The target is the transcriptional regulator MntR from Clostridium sp. HMP27, possibly a single domain of it.

Target sequence: MLTEEGKQMGGLLLTRHNIIESFLKLISPKGDVLEQTEKIEHALTPETIKNLNYFLDFLNKNPDIANKYNKYLMDKDM

Starting minibinder: MSDKEFDAKEIVRLLVEAQDNGDKQAVQILIDEILKSPIRLQRVMRLLYMQVEKSDDPNKPGLYRAFELSVGIYKKYFPNQ

The two are predicted to dock like this:
Amino acid sequence: MLTEEGKQMGGLLLTRHNIIESFLKLISPKGDVLEQTEKIEHALTPETIKNLNYFLDFLNKNPDIANKYNKYLMDKDM
Amino acid sequence: MSDKEFDAKEIVRLLVEAQDNGDKQAVQILIDEILKSPIRLQRVMRLLYMQVEKSDDPNKPGLYRAFELSVGIYKKYFPNQ
């Protein structure tokens, strides 16, 4: 049976990992981002992780903006 | 062994088995391998917690013991995180 502290820490680790991985996939869609994700997880403050999640949420709710960004990235792959 | 060659899934399986068996020597050997880098500990903890979330059997003492042990180790070596 998990302690309350164990549940809180497990949730933090998983959520933080998923947020950073999602961001890195957005800016590096061709890359394998797992190792980079794991290297960054302890470097970012909780406030930065929270704001990063707000950025991802904004793009999810505004797919036209996300599509413009993806088109911009494709144009750089000349 | 580099972190890329570290098989975290196998280490998790062995750690849970060692906890179920009360094999303190095996637990210590596995912990020593995990502590060779913070990436290993974080990877092992993430995998353990994913299994905790997927478990439909709350009486998996080795799984819960392994995860709670990893929580204690993390607090000891990264107290401000």
């Amino acid at each position: 049976m998990l302690t309350e502290e164990g549940k809180q820490m497990g949730g933090l680790l998983l959520t933080r990992h998923n947020i950073i991985e999602s961001f890195l996939k957005l800016i590096s869609p061709k890359g394998d981002v797992l190792e980079q994700t794991e290297k960054i997880e302890h470097a970012l403050t909780p406030e930065t992780i929270k704001n990063l999640n707000y950025f991802l949420d904004f793009l999810n709710k505004n797919p036209d903006i996300a599509n413009k960004y993806n088109k911009y990235l494709m144009d750089k792959d000349m | 062994m580099s972190d890329k060659e570290f098989d975290a899934k196998e280490i998790v399986r062995l750690l849970v088995e060692a906890q179920d068996n009360g094999d303190k020597q095996a637990v210590q050997i596995l912990i020593d391998e995990i502590l060779k880098s913070p990436i290993r500990l974080q990877r092992v903890m993430r995998l353990l917690y994913m299994q905790v979330e997927k478990s439909d059997d709350p009486n998996k003492p080795g799984l819960y013991r392994a995860f709670e042990l990893s929580v204690g180790i993390y607090k000891k070596y990264f107290p401000n995180q």

All structures and binding effects here come from computer modelling, not measurement.

## Candidate 1

Problem: What happens when the binder takes tyrosine in place of both Lys4 and Arg46, and arginine in place of Glu68?

Solution: The predicted effect is strongly negative, and no reliable complex emerges. In the parent, Arg46 forms a salt bridge with target Glu38, Glu68 hydrogen-bonds to target Thr3, and Lys4 only grazes target Glu35. Losing either polar anchor could be responsible.

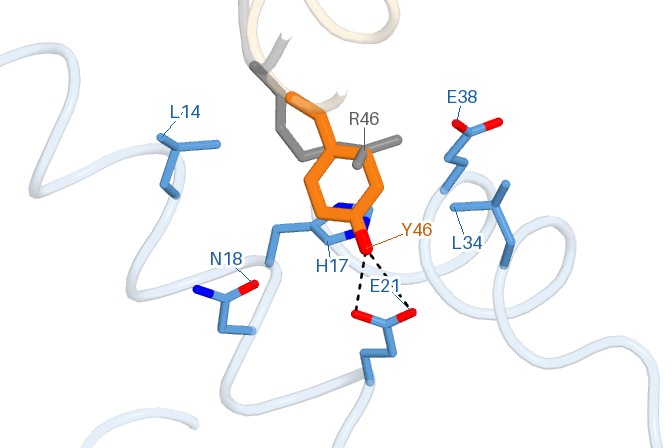
Tyrosine in place of Arg46 near target Leu14, His17 and Glu38, with the old side chain gray, the new one orange and target residues blue. Throughout, dashed lines are the polar contacts of just the one model drawn; the text goes by what most predictions agree on, which may be fewer bonds.

## Candidate 2

Problem: How do isoleucine in place of Ser70 and alanine in place of Val71, both in helix 4, fare?

Solution: The predicted effect is neutral, so the parent stays. Position 70 makes no lasting target contact either way. Alanine only brushes target Met9, which valine rested against, and binder Tyr74 also loses touch with Met9, at no evident net cost.

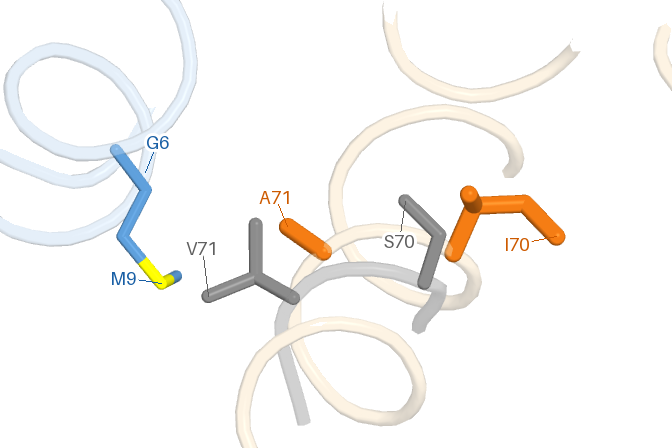
The mutations to Ile70 and Ala71, with target Gly6 and Met9.

## Candidate 3

Problem: What about valine in place of Ile34, serine in place of Gln42 and alanine in place of Val71?

Solution: The candidate matches the parent in silico and is not kept. Position 34 lies off the interface. Serine gives up glutamine's hydrogen bonds to target Glu38, Glu41 and His42, and alanine loosens contact with target Met9. A new hydrogen bond from binder Gln81 to the target His42 backbone may compensate.

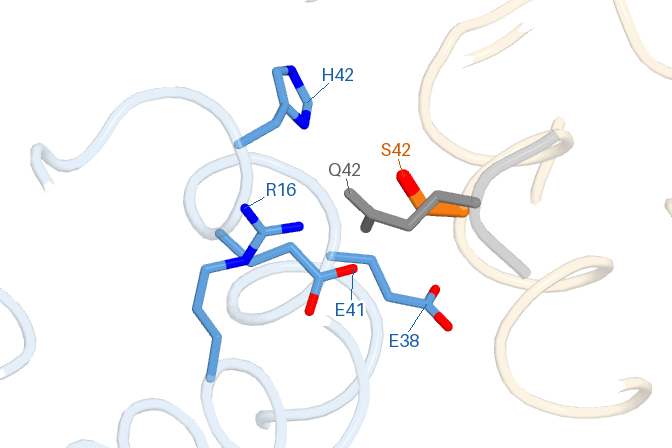
Serine in place of Gln42, with target Glu38, Glu41 and His42.

## Candidate 4

Problem: What does serine in place of Gln42, in helix 3, do alone?

Solution: Again the predicted effect is neutral, and the parent stands. Serine retains only the hydrogen bond to target His42, suggesting that glutamine's wider network adds little.

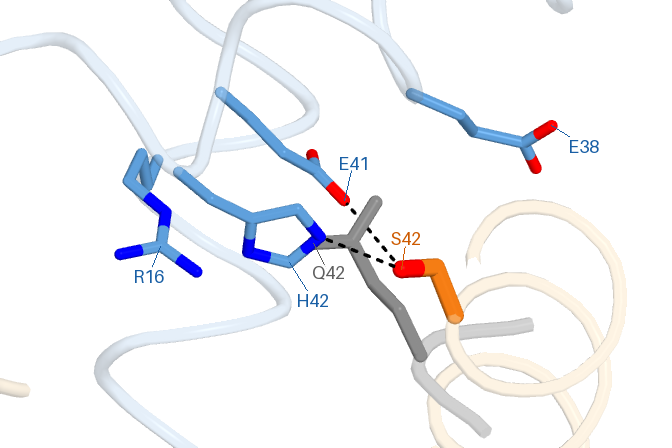
The mutation from Gln42 to serine, near target Glu41 and His42.

## Candidate 5

Problem: How does the binder respond to asparagine in place of Arg46 and lysine in place of Phe67?

Solution: It underperforms badly in silico, with no dependable placement. Asparagine is shorter than arginine and cannot form its salt bridge with target Glu38. Lysine puts a charge where phenylalanine covered target Leu2, Gly6 and Gly10. Either could explain the drop.

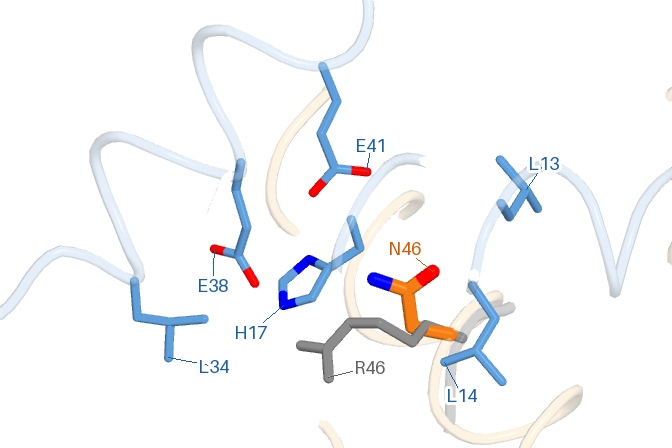
Asparagine in place of Arg46, overlaid on the parent's pose, near target Leu14, His17 and Glu38.

## Candidate 6

Problem: What follows from glutamate in place of Lys75, in helix 4?

Solution: The predicted effect is negative, and the binding position becomes uncertain. Lysine forms a salt bridge with target Glu5, so reversing the charge probably turns attraction into repulsion.

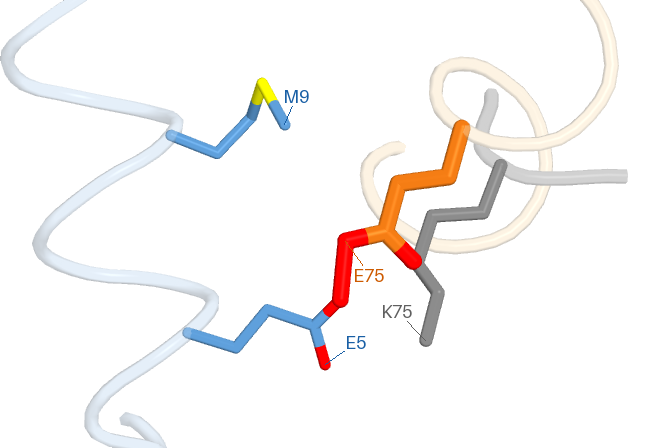
Glutamate in place of Lys75, with target Glu5 and Met9.

## Candidate 7

Problem: How do tyrosine in place of both Phe67 and Lys75, and methionine in place of Tyr74, perform?

Solution: This candidate underperforms in silico and has no trustworthy pose. It removes the groups behind the salt bridge to target Glu5 and the hydrogen bond to target His42, and adds a hydroxyl to the ring covering target Gly6 and Gly10. Their separate costs are unknown.

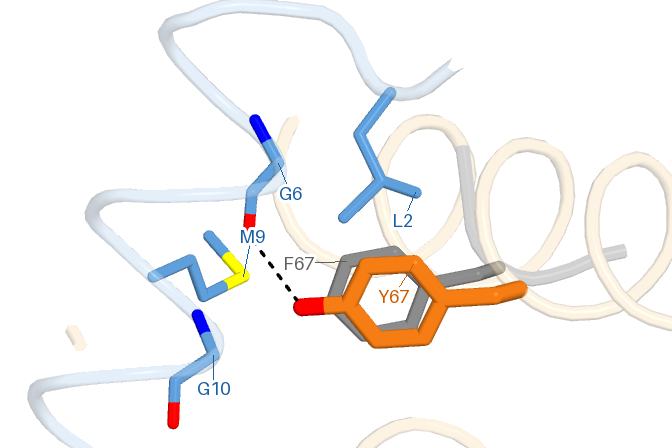
Tyrosine in place of Phe67, with target Leu2, Gly6, Met9 and Gly10.

## Candidate 8

Problem: What comes of serine in place of Gln42 together with phenylalanine in place of Met45?

Solution: The predicted effect is positive, and this becomes the parent. Phenylalanine keeps methionine's contacts with target Met9 and Leu13 and adds Gly10, which binder Phe67 relinquishes. Glycine has no side chain, leaving space that a flat ring can fill. Since Ser42 alone was neutral, Phe45 is the likely source of the gain.

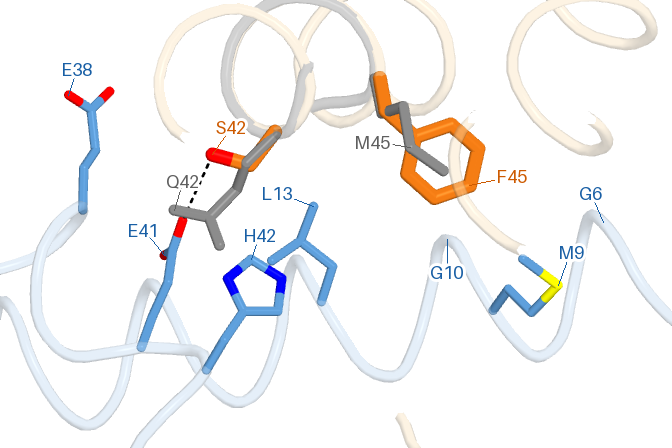
The mutations to Ser42 and Phe45, with target Met9, Gly10, Leu13, Glu41 and His42.

## Candidate 9

Problem: What is the effect of tyrosine in place of Glu53, in helix 3, and leucine in place of the loop residue Phe78?

Solution: The candidate falls far short of the parent in silico. Tyrosine reaches target Leu2 and Lys7, where glutamate had no stable partner, and leucine still meets target His42. These contacts do not explain the loss.

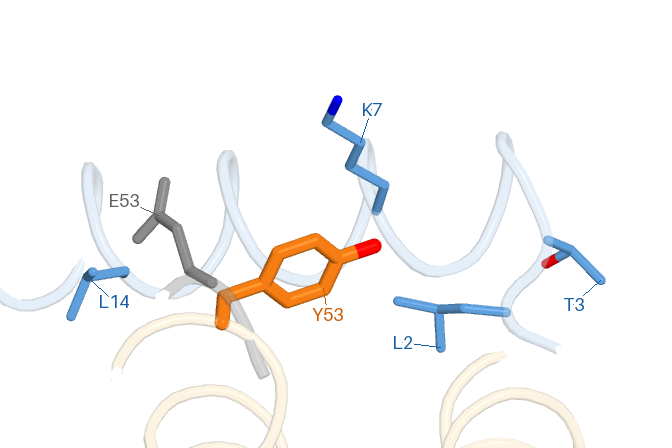
Tyrosine in place of Glu53, with target Leu2 and Lys7.

## Candidate 10

Problem: What happens with histidine in place of Ser42 and proline in place of Phe67?

Solution: The predicted effect is sharply negative, leaving no credible complex. Proline removes the ring lying on target Leu2 and Gly6 and may distort helix 4. Histidine could also crowd target Glu41 and His42, which serine only skims.

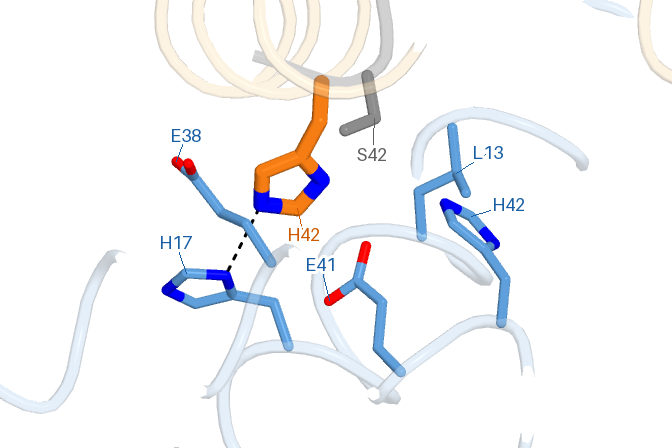
Histidine in place of Ser42, near target Leu13, Glu41 and His42.

## Candidate 11

Problem: How do methionine in place of Phe45, glycine in place of Glu53 and tyrosine in place of Phe78 fare?

Solution: Together they underperform severely in silico, and the pose is unresolved. Methionine probably undoes the ring's fit over target Gly10, glycine can weaken helix 3, and tyrosine adds a hydroxyl near target His42. No one mutation can be singled out.

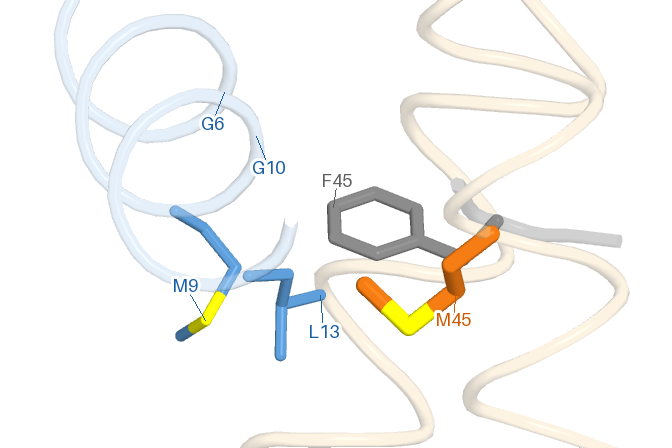
Methionine in place of Phe45, with target Met9, Gly10 and Leu13.

## Candidate 12

Problem: What results from alanine in place of both Ile39 and Arg43, in helix 3?

Solution: A large negative effect is predicted, with no reliable docking. Isoleucine lay against target Glu38 and Lys39, and arginine formed a salt bridge with Glu38. Alanine is small and uncharged, so it probably serves neither role.

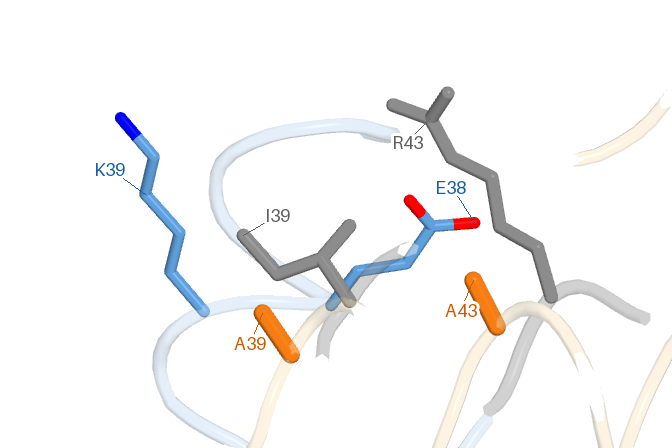
Alanines in place of Ile39 and Arg43, with target Glu38 and Lys39.

## Candidate 13

Problem: What does serine in place of Phe45 do?

Solution: In silico it underperforms by a wide margin and finds no convincing pose. A small polar side chain presumably leaves target Met9, Gly10 and Leu13 uncovered, marking Phe45 as a key hydrophobic anchor.

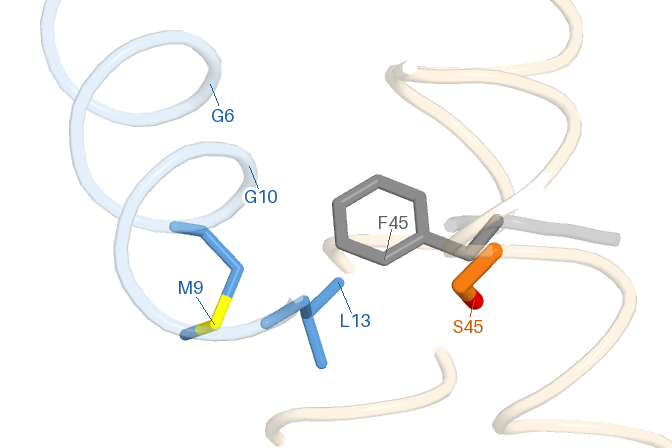
Serine in place of Phe45, with target Met9, Gly10 and Leu13.

## Candidate 14

Problem: How does alanine in place of Val71 fare by itself?

Solution: It outperforms the parent in silico and is carried forward. Valine pressed against target Gly6 and Met9, while alanine just grazes them. Earlier combinations containing this mutation were neutral, so the smaller side chain may help the helices settle only once Phe45 and Ser42 are present.

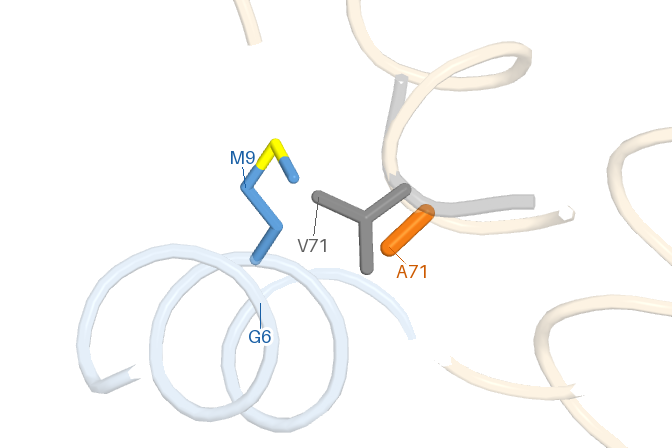
Alanine in place of Val71, with target Gly6 and Met9.

## Candidate 15

Problem: What about isoleucine in place of both Val12 and Ser70, and methionine in place of Gln19?

Solution: The predicted effect is positive, and all three enter the parent. None of these positions, in helices 1 and 4, holds a target contact before or after. The more hydrophobic side chains might firm up the binder's fold, but the interface offers no explanation.

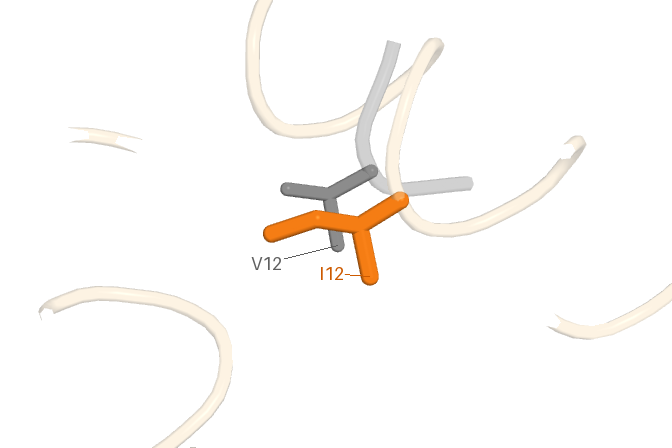
Isoleucine in place of Val12, with no target residue close enough to draw.

## Candidate 16

Problem: What follows from tyrosine in place of Ser42?

Solution: The predicted effect is strongly negative. Reaching much farther than serine, tyrosine meets target Leu13, His17, Glu38 and Glu41 and hydrogen-bonds to His17. Meanwhile, binder Arg46 loses its own bond to His17 and its contact with target Leu14. The ring seems to displace a more valuable neighbor.

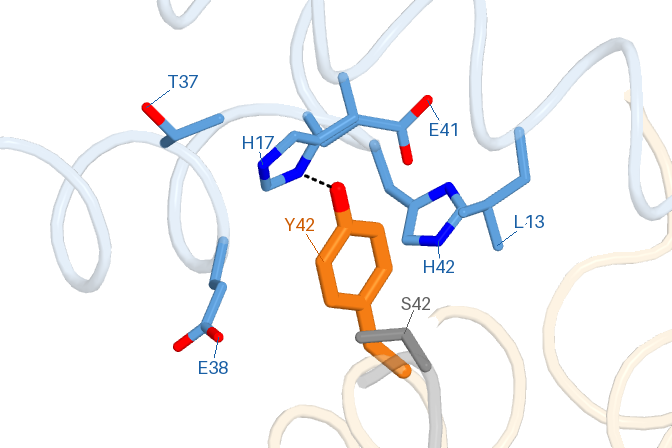
Tyrosine in place of Ser42, with target Leu13, His17, Glu38 and Glu41.

## Candidate 17

Problem: How do glycine in place of Phe67 and phenylalanine in place of Lys75 perform?

Solution: The pair underperforms heavily in silico. Glycine abandons the ring's contacts with target Gly6 and Lys7. Phe75 still touches target Met9 but loses Met1 and the salt bridge to Glu5. Both losses plausibly contribute.

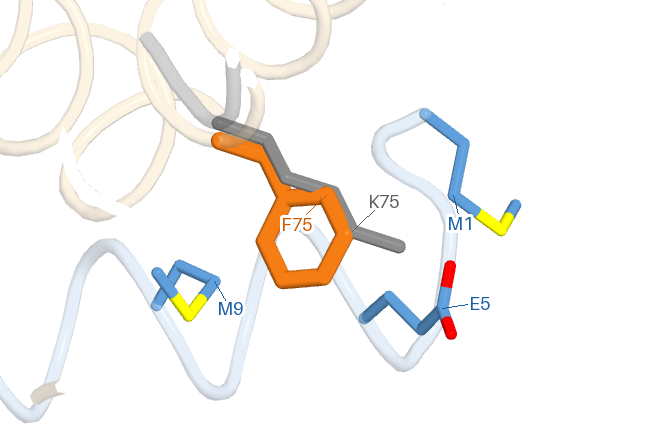
Phenylalanine in place of Lys75, with target Met1, Glu5 and Met9.

## Candidate 18

Problem: What comes of proline in place of Tyr49 and lysine in place of Gly72?

Solution: The predicted effect is very negative, with no dependable complex. Proline removes the ring spanning target Lys7, Gly10, Gly11 and Leu14 and may kink helix 3. Lysine adds bulk and charge where glycine just brushed target Met1.

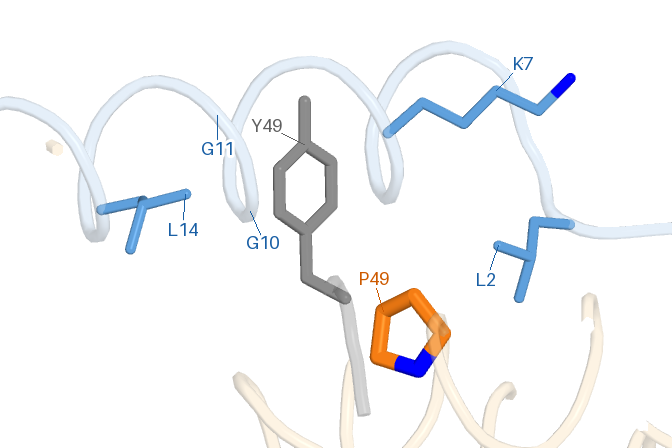
Proline in place of Tyr49, with target Lys7, Gly10, Gly11 and Leu14.

## Candidate 19

Problem: What does arginine in place of Tyr49 do?

Solution: It greatly underperforms in silico, and its placement is uncertain. Arginine suits helices, so the likelier problem is trading a flat ring over target Gly10, Gly11 and Leu14 for a positive charge near target Lys7.

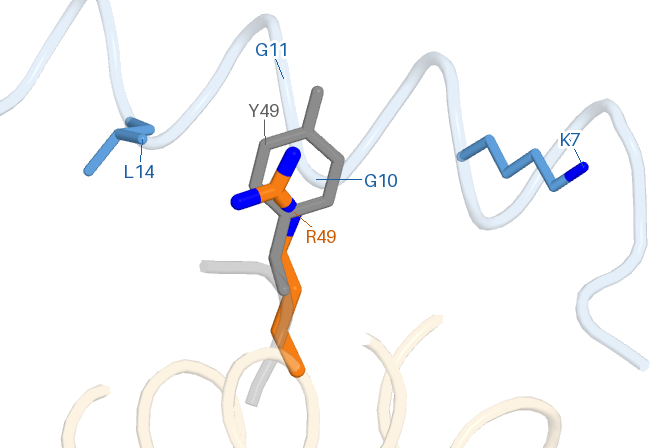
Arginine in place of Tyr49, with target Lys7, Gly10, Gly11 and Leu14.

## What the target wants

The best design is candidate 15, which far outperforms the start in silico and has a confidently modelled interface. It carries Ile12, Met19, Ser42, Phe45, Ile70 and Ala71.

Final sequence: MSDKEFDAKEIIRLLVEAMDNGDKQAVQILIDEILKSPIRLSRVFRLLYMQVEKSDDPNKPGLYRAFELIAGIYKKYFPNQ

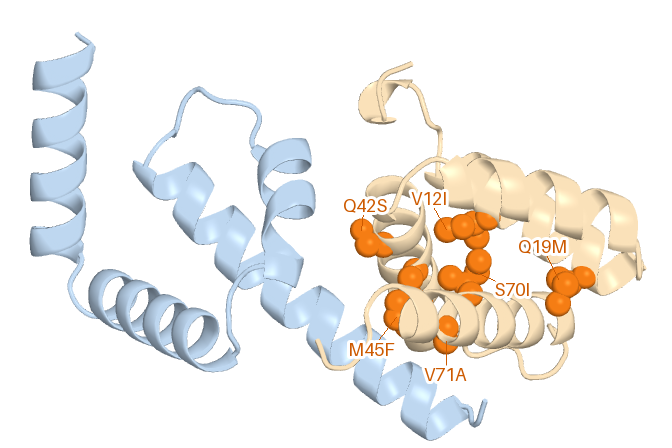
The final complex, with the target pale blue, the binder pale orange and side chains that differ from the start as orange spheres.

The predictions favor aromatic rings over the target's glycine-rich helix face: binder Phe45 on Met9, Gly10 and Leu13, Tyr49 on Gly10, Gly11 and Leu14, and Phe67 on Gly6 and Lys7. Around these, they favor positive charges facing the target's glutamates, with Arg43 and Arg46 at Glu38 and Lys75 at Glu5. Binder Ile39 rests on target Glu38 and Lys39, Glu68 hydrogen-bonds to target Thr3, and Tyr74 and Phe78 meet target His42. Of these positions, only 45, 49 and 75 were changed alone, so support for the rest is less direct.

Alongside Phe45, the predictions favor small side chains at binder positions 42 and 71. They argue against a bulky ring at 42, a small polar residue at 45, a positive charge at 49 and a negative one at 75, and probably against proline or glycine substitutions in the contacting helices.